A nanobody against a HEPN domain-containing protein from Desulfobacterales

The starting design was a nanobody of 113 residues, modelled against a largely helical patch of a HEPN domain-containing protein from Desulfobacterales. Both the structures and the binding changes described here were computed, not measured. Residues are numbered sequentially along each chain, not by an antibody scheme.

Target sequence: MPAKDKHLDIIDRNYKTLIHLSNPEPSDYTEWCIIIIYYMAFHYIQAYLDVNINEHPSSHAVLQNKIKNITQLKPLYGKYRQLEDDSRKARYEGQGFTIYSIRSDNLKNFQEIQNMIFTLLNIQDRQKYDLYKLFPLKRHS

Starting nanobody: EVQLVESGGGVVQPGGSLRLSCVASRITLSDNMMAWYRQTPGNQRDWLATITTDDYLLYADSVKGRFTVSRDNAKNTVYLQMNSLRPEDTALYYCRDENNNYWGQGTLVTVSS

A model of the two together, with the target as the first chain:
Amino acid sequence: MPAKDKHLDIIDRNYKTLIHLSNPEPSDYTEWCIIIIYYMAFHYIQAYLDVNINEHPSSHAVLQNKIKNITQLKPLYGKYRQLEDDSRKARYEGQGFTIYSIRSDNLKNFQEIQNMIFTLLNIQDRQKYDLYKLFPLKRHS
Amino acid sequence: EVQLVESGGGVVQPGGSLRLSCVASRITLSDNMMAWYRQTPGNQRDWLATITTDDYLLYADSVKGRFTVSRDNAKNTVYLQMNSLRPEDTALYYCRDENNNYWGQGTLVTVSS
């Protein structure tokens, strides 16, 4: 199985994990949801690197540098960095995230990465994930 | 509900230019990644150009240097400026909201002498 497809399969499994973590209440596990969202984005970038330059970096720092320096990925750099920074805070600092901030920041950044990678790789045998459905606004009307 | 309406298609000679417009209702285009695609009969839609929420521009190799995507936020409109048109650019052209997966109905461009 091509390494691209392995990465896309990992994204699918992480999506299923995210469904589980967000049910019945996404606010119960916000830190872990943030971590999973970051790793889904990480694997989208890995899929691009596999297809276009046959690389499989294991280091987050090397992958960041690739995003920054590859013309077609460069628009994603700030978005990827924000996801990674929030993932680090979720893992080590116990930082609280709200459903509102997840929707306005993390989901927006993830959606743009997903959209770009689907376009750049012409992915036609899989569907984009709509993560907004997993994080509904409940009390903000 | 949400509508994307393309316009500006027509018949043009090879080497000519056209500007396509995509006007949105019920959504704010500047909040979304917007793209242009085209389709010939019997084929799937081909991606041409994307404008991101940060106004970064990406192009398919087949149109790079000839087509330009842009956005006018005051008019809630995305444009595709097509220069140096060729007969193989003849197609139905679609605007797409990549965030919400909405498509317009398309505008026909015919390049022939």

The binder's CDR1 laid Met33 against the target's Asn115 and Met116, while framework Trp47 rested on Thr119. In CDR2, Tyr56 covered the target's Pro75, Leu58 met Met116 and Thr53 hydrogen-bonded to Glu112. The binder's Asp54 formed a salt bridge with Lys79 but also lay near the like-charged Glu112. In CDR3, Asn99 hydrogen-bonded to the target's Gln111 and Asn115, and Glu98 touched Asn115 and paired with Lys128, which had the binder's positive Arg96 nearby. This design was the first running best, and all swaps were made in the binder.

Round 1 tried Thr53Met/Tyr56Ile, and predicted binding weakened sharply. Methionine lacks the hydroxyl that threonine could offer the target's Glu112, and isoleucine replaced the flat ring over Pro75 with a branched chain. The variant could not be placed reliably, so neither swap could be singled out.

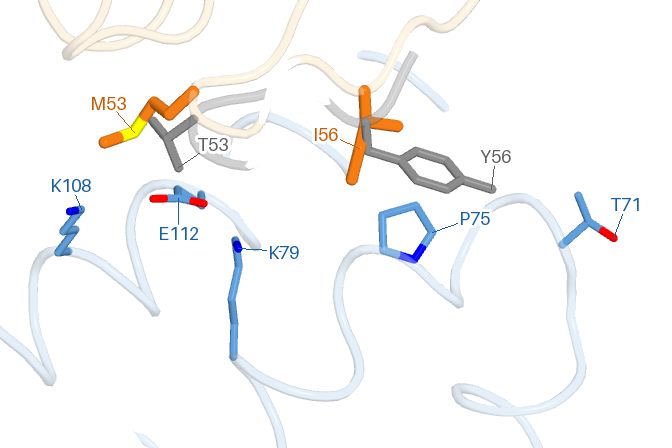
Thr53Met/Tyr56Ile near the target's Pro75, Lys79 and Glu112, with old side chains gray, new ones orange and target residues blue. In every panel, a dashed line is a polar contact in that particular model; the text counts only contacts that most of the models share.

In round 2, carrying Tyr56Met/Glu98Thr/Asn101Tyr was expected to make affinity fall steeply. Threonine could not keep Glu98's salt bridge to the target's Lys128, the ring over Pro75 was gone, and a bulky tyrosine replaced an asparagine that had only grazed Lys128. Losing the charge pair may have mattered, but no dependable complex emerged.

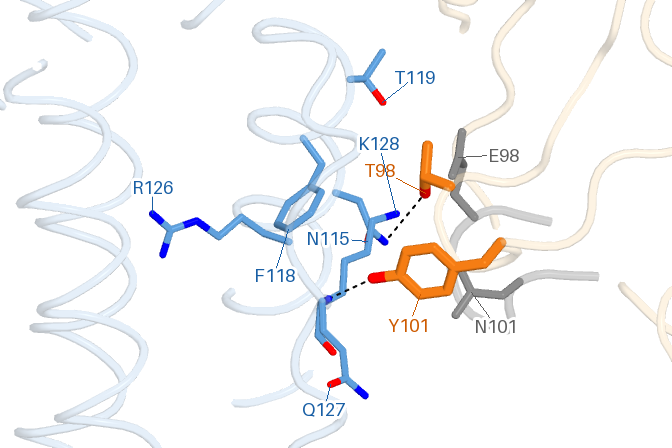
Glu98Thr/Asn101Tyr near the target's Asn115, Thr119 and Lys128.

Thr28Ile, in round 3, was predicted to be roughly neutral and was not kept. Neither side chain at this CDR1 position made lasting contact with the target, so the added hydrophobic surface presumably had nothing to bury against.

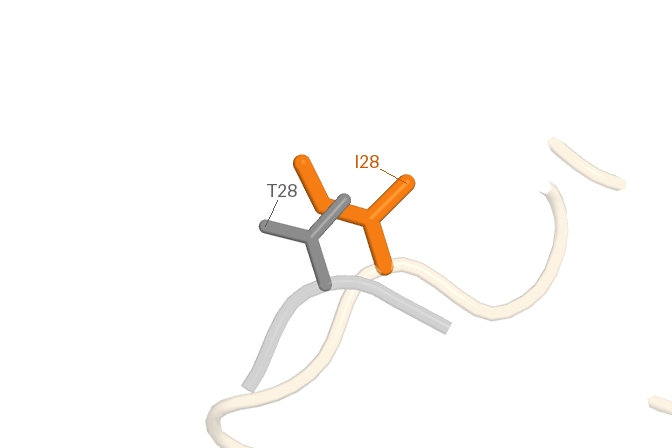
Thr28Ile, with no target residue close enough to draw.

Round 4 tested Tyr56Ile alone, and it came out worse in predicted binding. Tyrosine had lain against the target's Pro75, whereas the isoleucine variant had no trustworthy placement. Branching next to the backbone may suit this spot poorly. The loss was smaller than in round 1, suggesting that Thr53Met had added to the damage there.

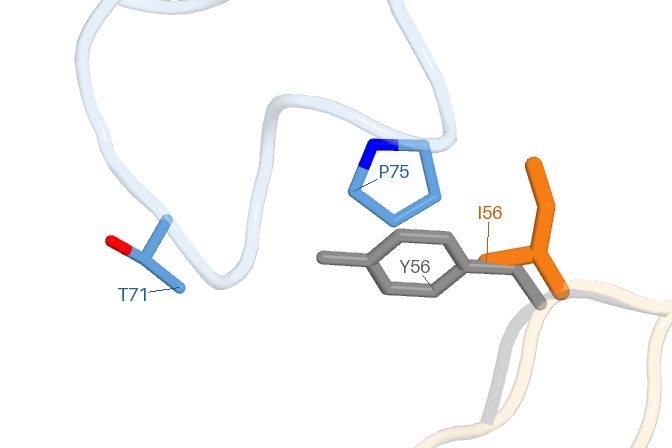
Tyr56Ile beside the target's Thr71 and Pro75.

With Met33Ile/Leu58Ile in round 5, the modelled binder appeared to hold the target far less tightly. Both original residues had touched the target's Met116, and Met33 also reached Asn115. The swaps preserved hydrophobicity but changed shape, which may have spoiled the fit, although the binding geometry was too uncertain to tell.

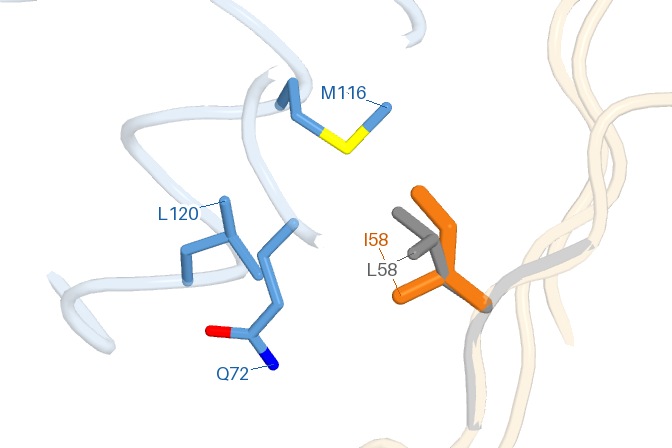
Leu58Ile, laid onto the earlier design's pose, near the target's Gln72, Met116 and Leu120.

Round 6 introduced Tyr56Leu/Leu58Val, and predicted binding improved. Leu56 kept the contact with the target's Pro75, while Val58 touched Gln72 and Pro75 as well as Met116. The binder's Trp47 and Thr50 now reached Met116 and Thr52 reached Lys79, though Glu98 slipped off Asn115. The smaller pair may have let this face settle closer. Both swaps entered the running best.

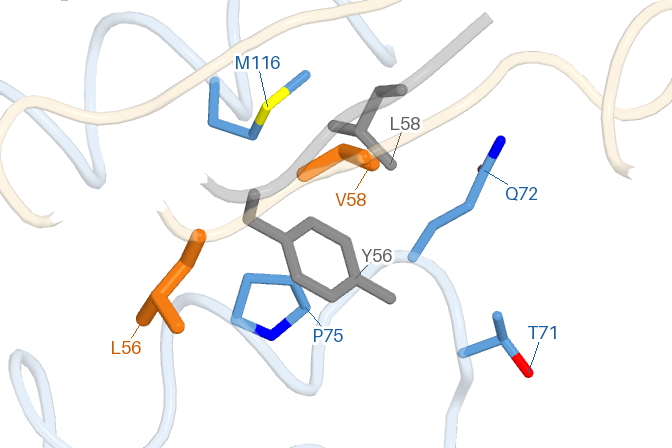
Tyr56Leu/Leu58Val beside the target's Gln72, Pro75 and Met116.

Leu56Pro, in round 7, was expected to lower affinity greatly. Leucine had rested on the target's Pro75, but the new variant found no convincing position. Proline restricts the backbone and removes its amide hydrogen, so it may have distorted CDR2.

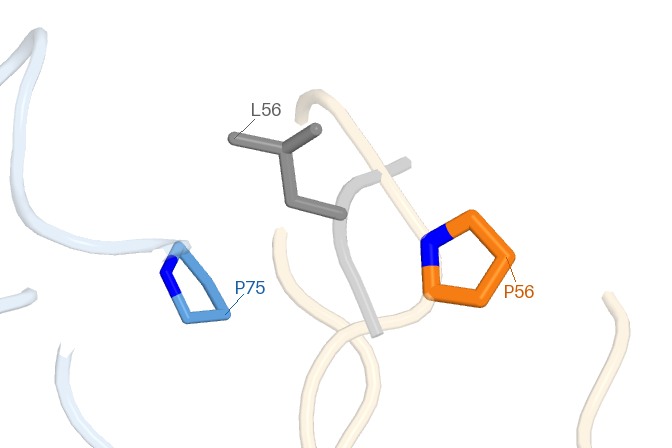
Leu56Pro beside the target's Pro75.

Applied in round 8, Asn101Gln was predicted to be strongly beneficial. Asparagine had only brushed the target's Gln127, whereas glutamine lay against Lys128. The binder's Glu98 also regained Asn115 and added a backbone hydrogen bond to Lys128. One extra methylene apparently gave CDR3 the reach to settle against this target loop, and the swap was carried forward.

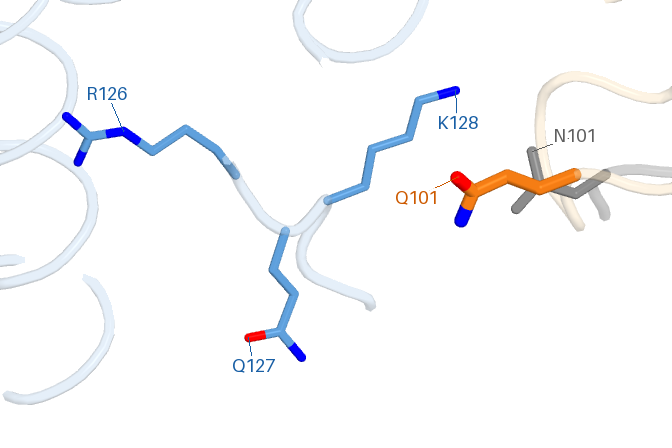
Asn101Gln beside the target's Arg126, Gln127 and Lys128.

Round 9 tried Leu56Val, which fared worse than the running best in the model. Valine still touched the target's Pro75 and the binder's Met33 gained Met116, but Trp47 lost Met116 and Val58 lost Gln72. Like isoleucine, valine branches next to the backbone, and this shape may have shifted its neighbours.

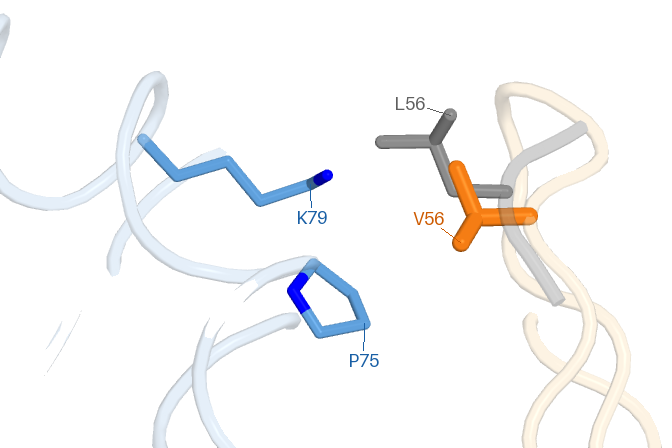
Leu56Val near the target's Pro75 and Lys79.

With Thr52Ala/Tyr59Asp in round 10, predicted binding was much looser. Before and after, position 52 only skimmed the target's Lys79 and Glu112, and position 59 only skimmed Gln72. The binder's Thr53 even gained a contact with Lys108. The contacts did not explain the loss.

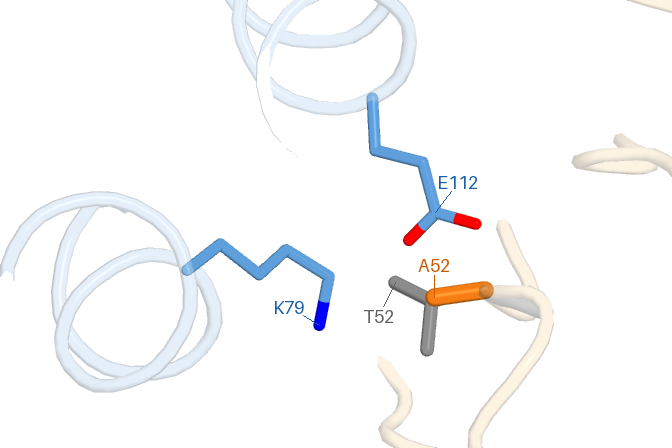
Thr52Ala near the target's Lys79 and Glu112.

Round 11 combined Thr50Ile/Asp54Gln/Leu56Asp, and computed binding improved. Thr50 had touched only the target's Met116, but Ile50 spanned Met116, Thr119 and Leu120, a largely nonpolar surface suited to a hydrocarbon side chain. Gln54 traded the salt bridge to Lys79 for a hydrogen bond and removed a negative charge near Glu112. Asp56 stayed against Pro75.

Elsewhere, the binder's Arg45 backbone bonded to Gln124, Asp46 bonded to Asn122 and Met33 gained Met116. Trp47 left Met116, and Thr53 lost its backbone bond and snug fit with Glu112. No swap could take sole credit, and all three joined the running best.

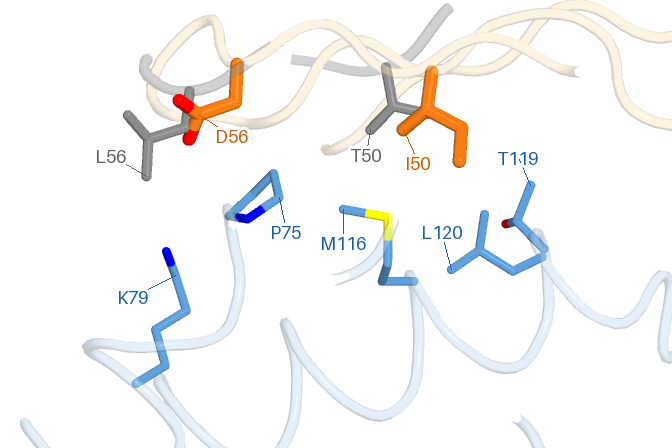
Thr50Ile/Leu56Asp near the target's Pro75, Met116, Thr119 and Leu120.

In round 12, Asp56Tyr was expected to reduce affinity. Both side chains lay against the target's Pro75, so the contacts offered no clear reason. Aspartate might benefit from the nearby Lys74 and Lys79 of the target, but no salt bridge was seen.

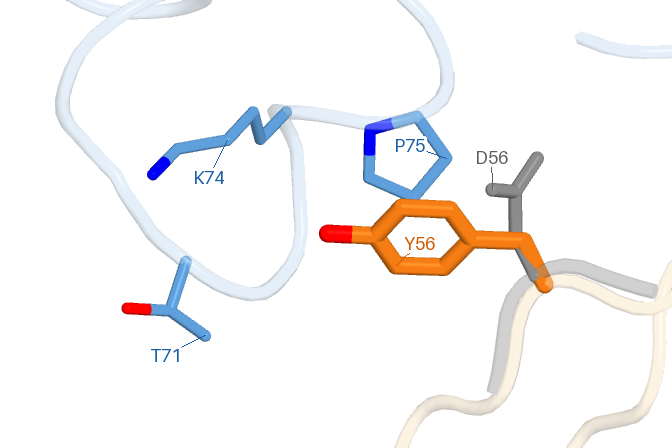
Asp56Tyr near the target's Thr71, Lys74 and Pro75.

Met33Leu/Ile50Trp/Glu98His, in round 13, was predicted to be highly detrimental, and no reliable complex formed. Leucine altered the shape facing the target's Asn115 and Met116, and tryptophan may have overfilled the space Ile50 occupied. Histidine displaced a glutamate that had both paired with Lys128 and hydrogen-bonded to Thr119. Any of these could have contributed.

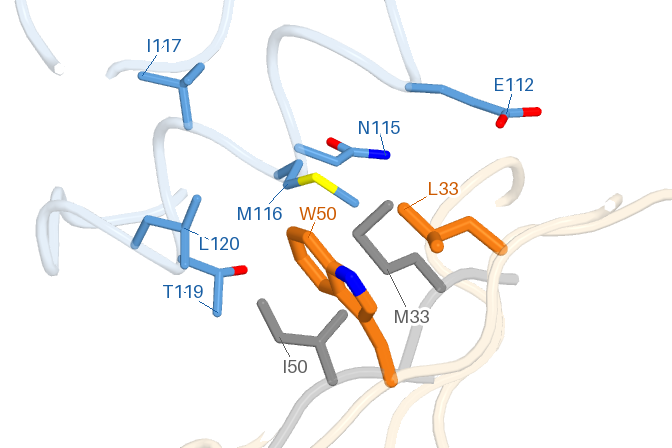
Met33Leu/Ile50Trp near the target's Asn115, Met116, Thr119 and Leu120.

Round 14 tried Ile50Asn/Thr52Tyr/Val58Asn, which came out far worse in predicted binding and left the docking uncertain. Two nonpolar residues on the target's Met116 became polar amides, and a large ring replaced a threonine that had made only glancing contact. Burying amides without hydrogen-bond partners is costly, which offers one plausible explanation.

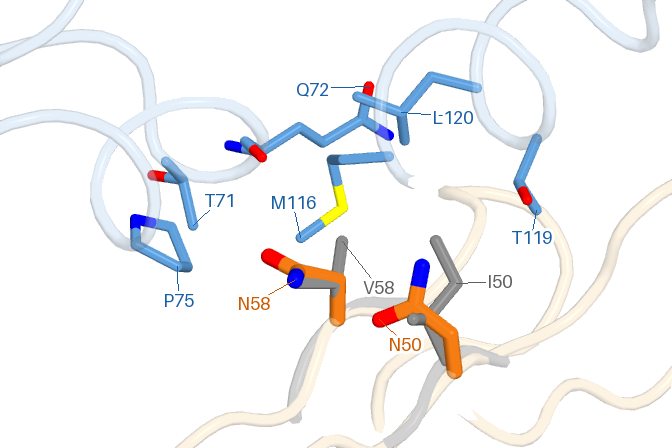
Ile50Asn/Val58Asn, laid onto the earlier design's pose, near the target's Gln72, Met116 and Leu120.

With Thr53Leu/Val58Pro in round 15, the binder was predicted to grip far less tightly. Leucine could not reproduce Thr53's hydrogen bond to the target's Glu112, and proline may have bent the strand that held Val58 against Gln72 and Met116. Without a settled placement, the two effects could not be separated.

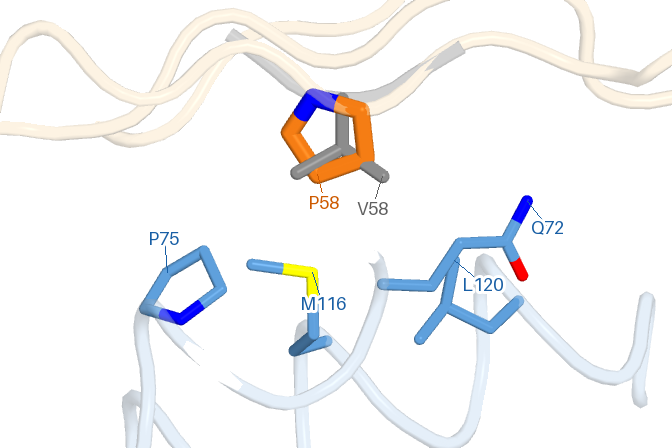
Val58Pro near the target's Gln72, Pro75 and Met116.

Round 16 made the single swap Ala35Leu, and predicted binding weakened greatly. Alanine had scarcely reached the target's Thr119, while leucine pressed against it. However, the binder's Arg45 and Asp46 lost their hydrogen bonds to Gln124 and Asn122, and Trp47 lost Gln72. The larger side chain probably acted as a wedge, gaining a local contact while lifting the framework away.

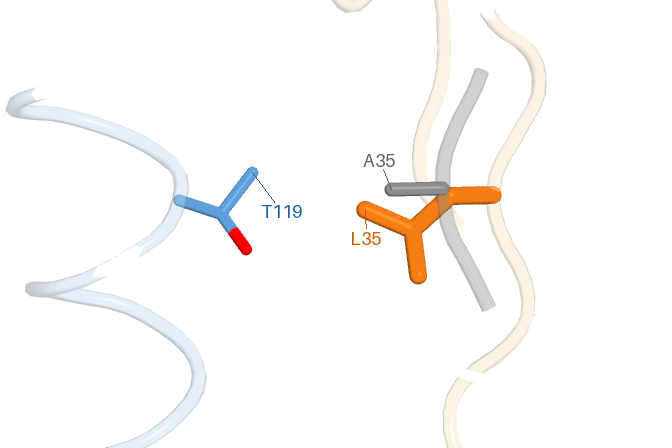
Ala35Leu beside the target's Thr119.

In round 17, affinity was expected to hold about steady with Gln54Ser/Asp56Tyr/Asn100Ser, and the running best was retained. Ser54 lost the hydrogen bond to the target's Lys79, but Tyr56 kept Pro75 and bonded to the backbone of Thr71, and the binder's Gln44 reached Gln124. Position 100 stayed clear of the target. Since Asp56Tyr alone had been unfavorable, its effect seemed to depend on the accompanying swaps.

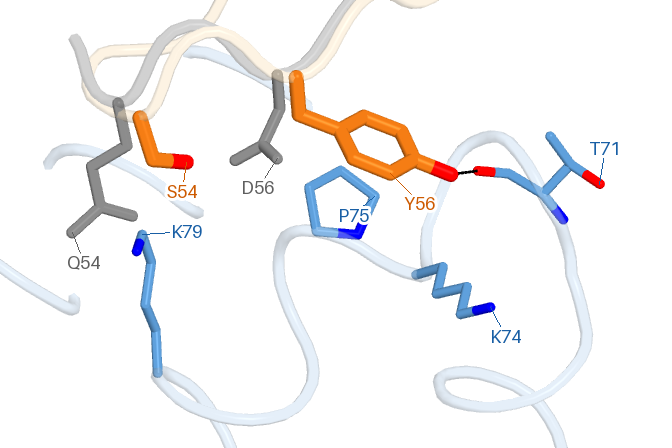
Gln54Ser/Asp56Tyr near the target's Thr71, Pro75 and Lys79.

Thr53Gln, in round 18, was predicted to be about neutral and was not adopted. Threonine's hydrogen bond to the target's Glu112 gave way to glutamine lying against the same residue. That particular bond therefore seemed replaceable, at least by another polar side chain that stayed in contact.

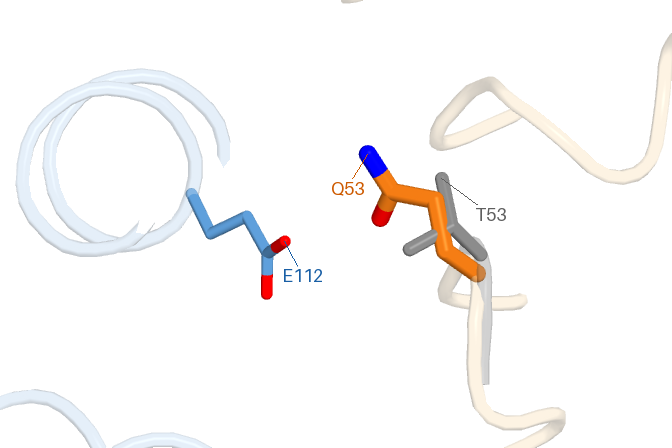
Thr53Gln beside the target's Glu112.

The best design overall was the one from round 11, carrying Thr50Ile/Asp54Gln/Tyr56Asp/Leu58Val/Asn101Gln relative to the start. It was predicted to bind far better than the starting nanobody, with a confidently modelled interface.

Final sequence: EVQLVESGGGVVQPGGSLRLSCVASRITLSDNMMAWYRQTPGNQRDWLAIITTQDDLVYADSVKGRFTVSRDNAKNTVYLQMNSLRPEDTALYYCRDENNQYWGQGTLVTVSS

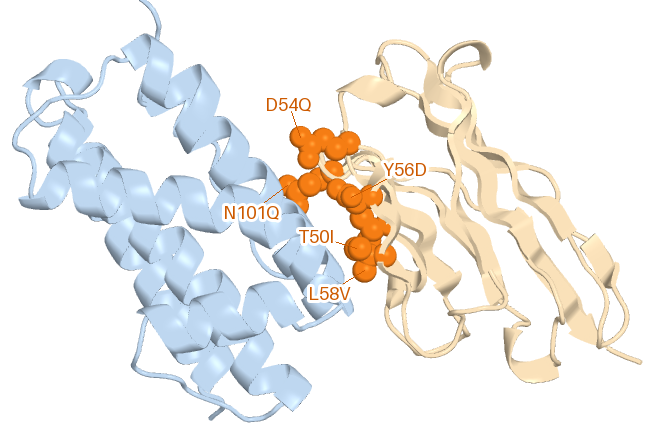
The whole final complex, with the target pale blue, the binder pale orange and side chains that differ from the start as orange spheres.

For this target, the predictions favor a closely fitted nonpolar centre with polar contacts around it. The target's Met116, Thr119 and Leu120 were covered by the binder's Met33, Trp47, Ile50 and Val58, with a small alanine at 35 apparently leaving room for the framework to bond to Asn122 and Gln124. In CDR3, they favor Glu98 and Gln101 against the target's Lys128, with Asn99 bonding to Gln111 and Asn115. Glutamine at 101 was the clearest gain from a single swap. In CDR2, they favor threonine or glutamine at 53 facing Glu112, and a neutral Gln54 toward Lys79 together with Asp56 on Pro75, though position 56 also accepted leucine or tyrosine depending on its surroundings.

The predictions disfavor leucine at 35 and isoleucine, valine or proline at 56. Variants with a hydrophobic residue at 53, tryptophan at 50, asparagine at 50 and 58, proline at 58, replacements for Met33 or Glu98, or the pair Thr52Ala/Tyr59Asp also fared badly, but those swaps came in combinations, so each is a weaker warning.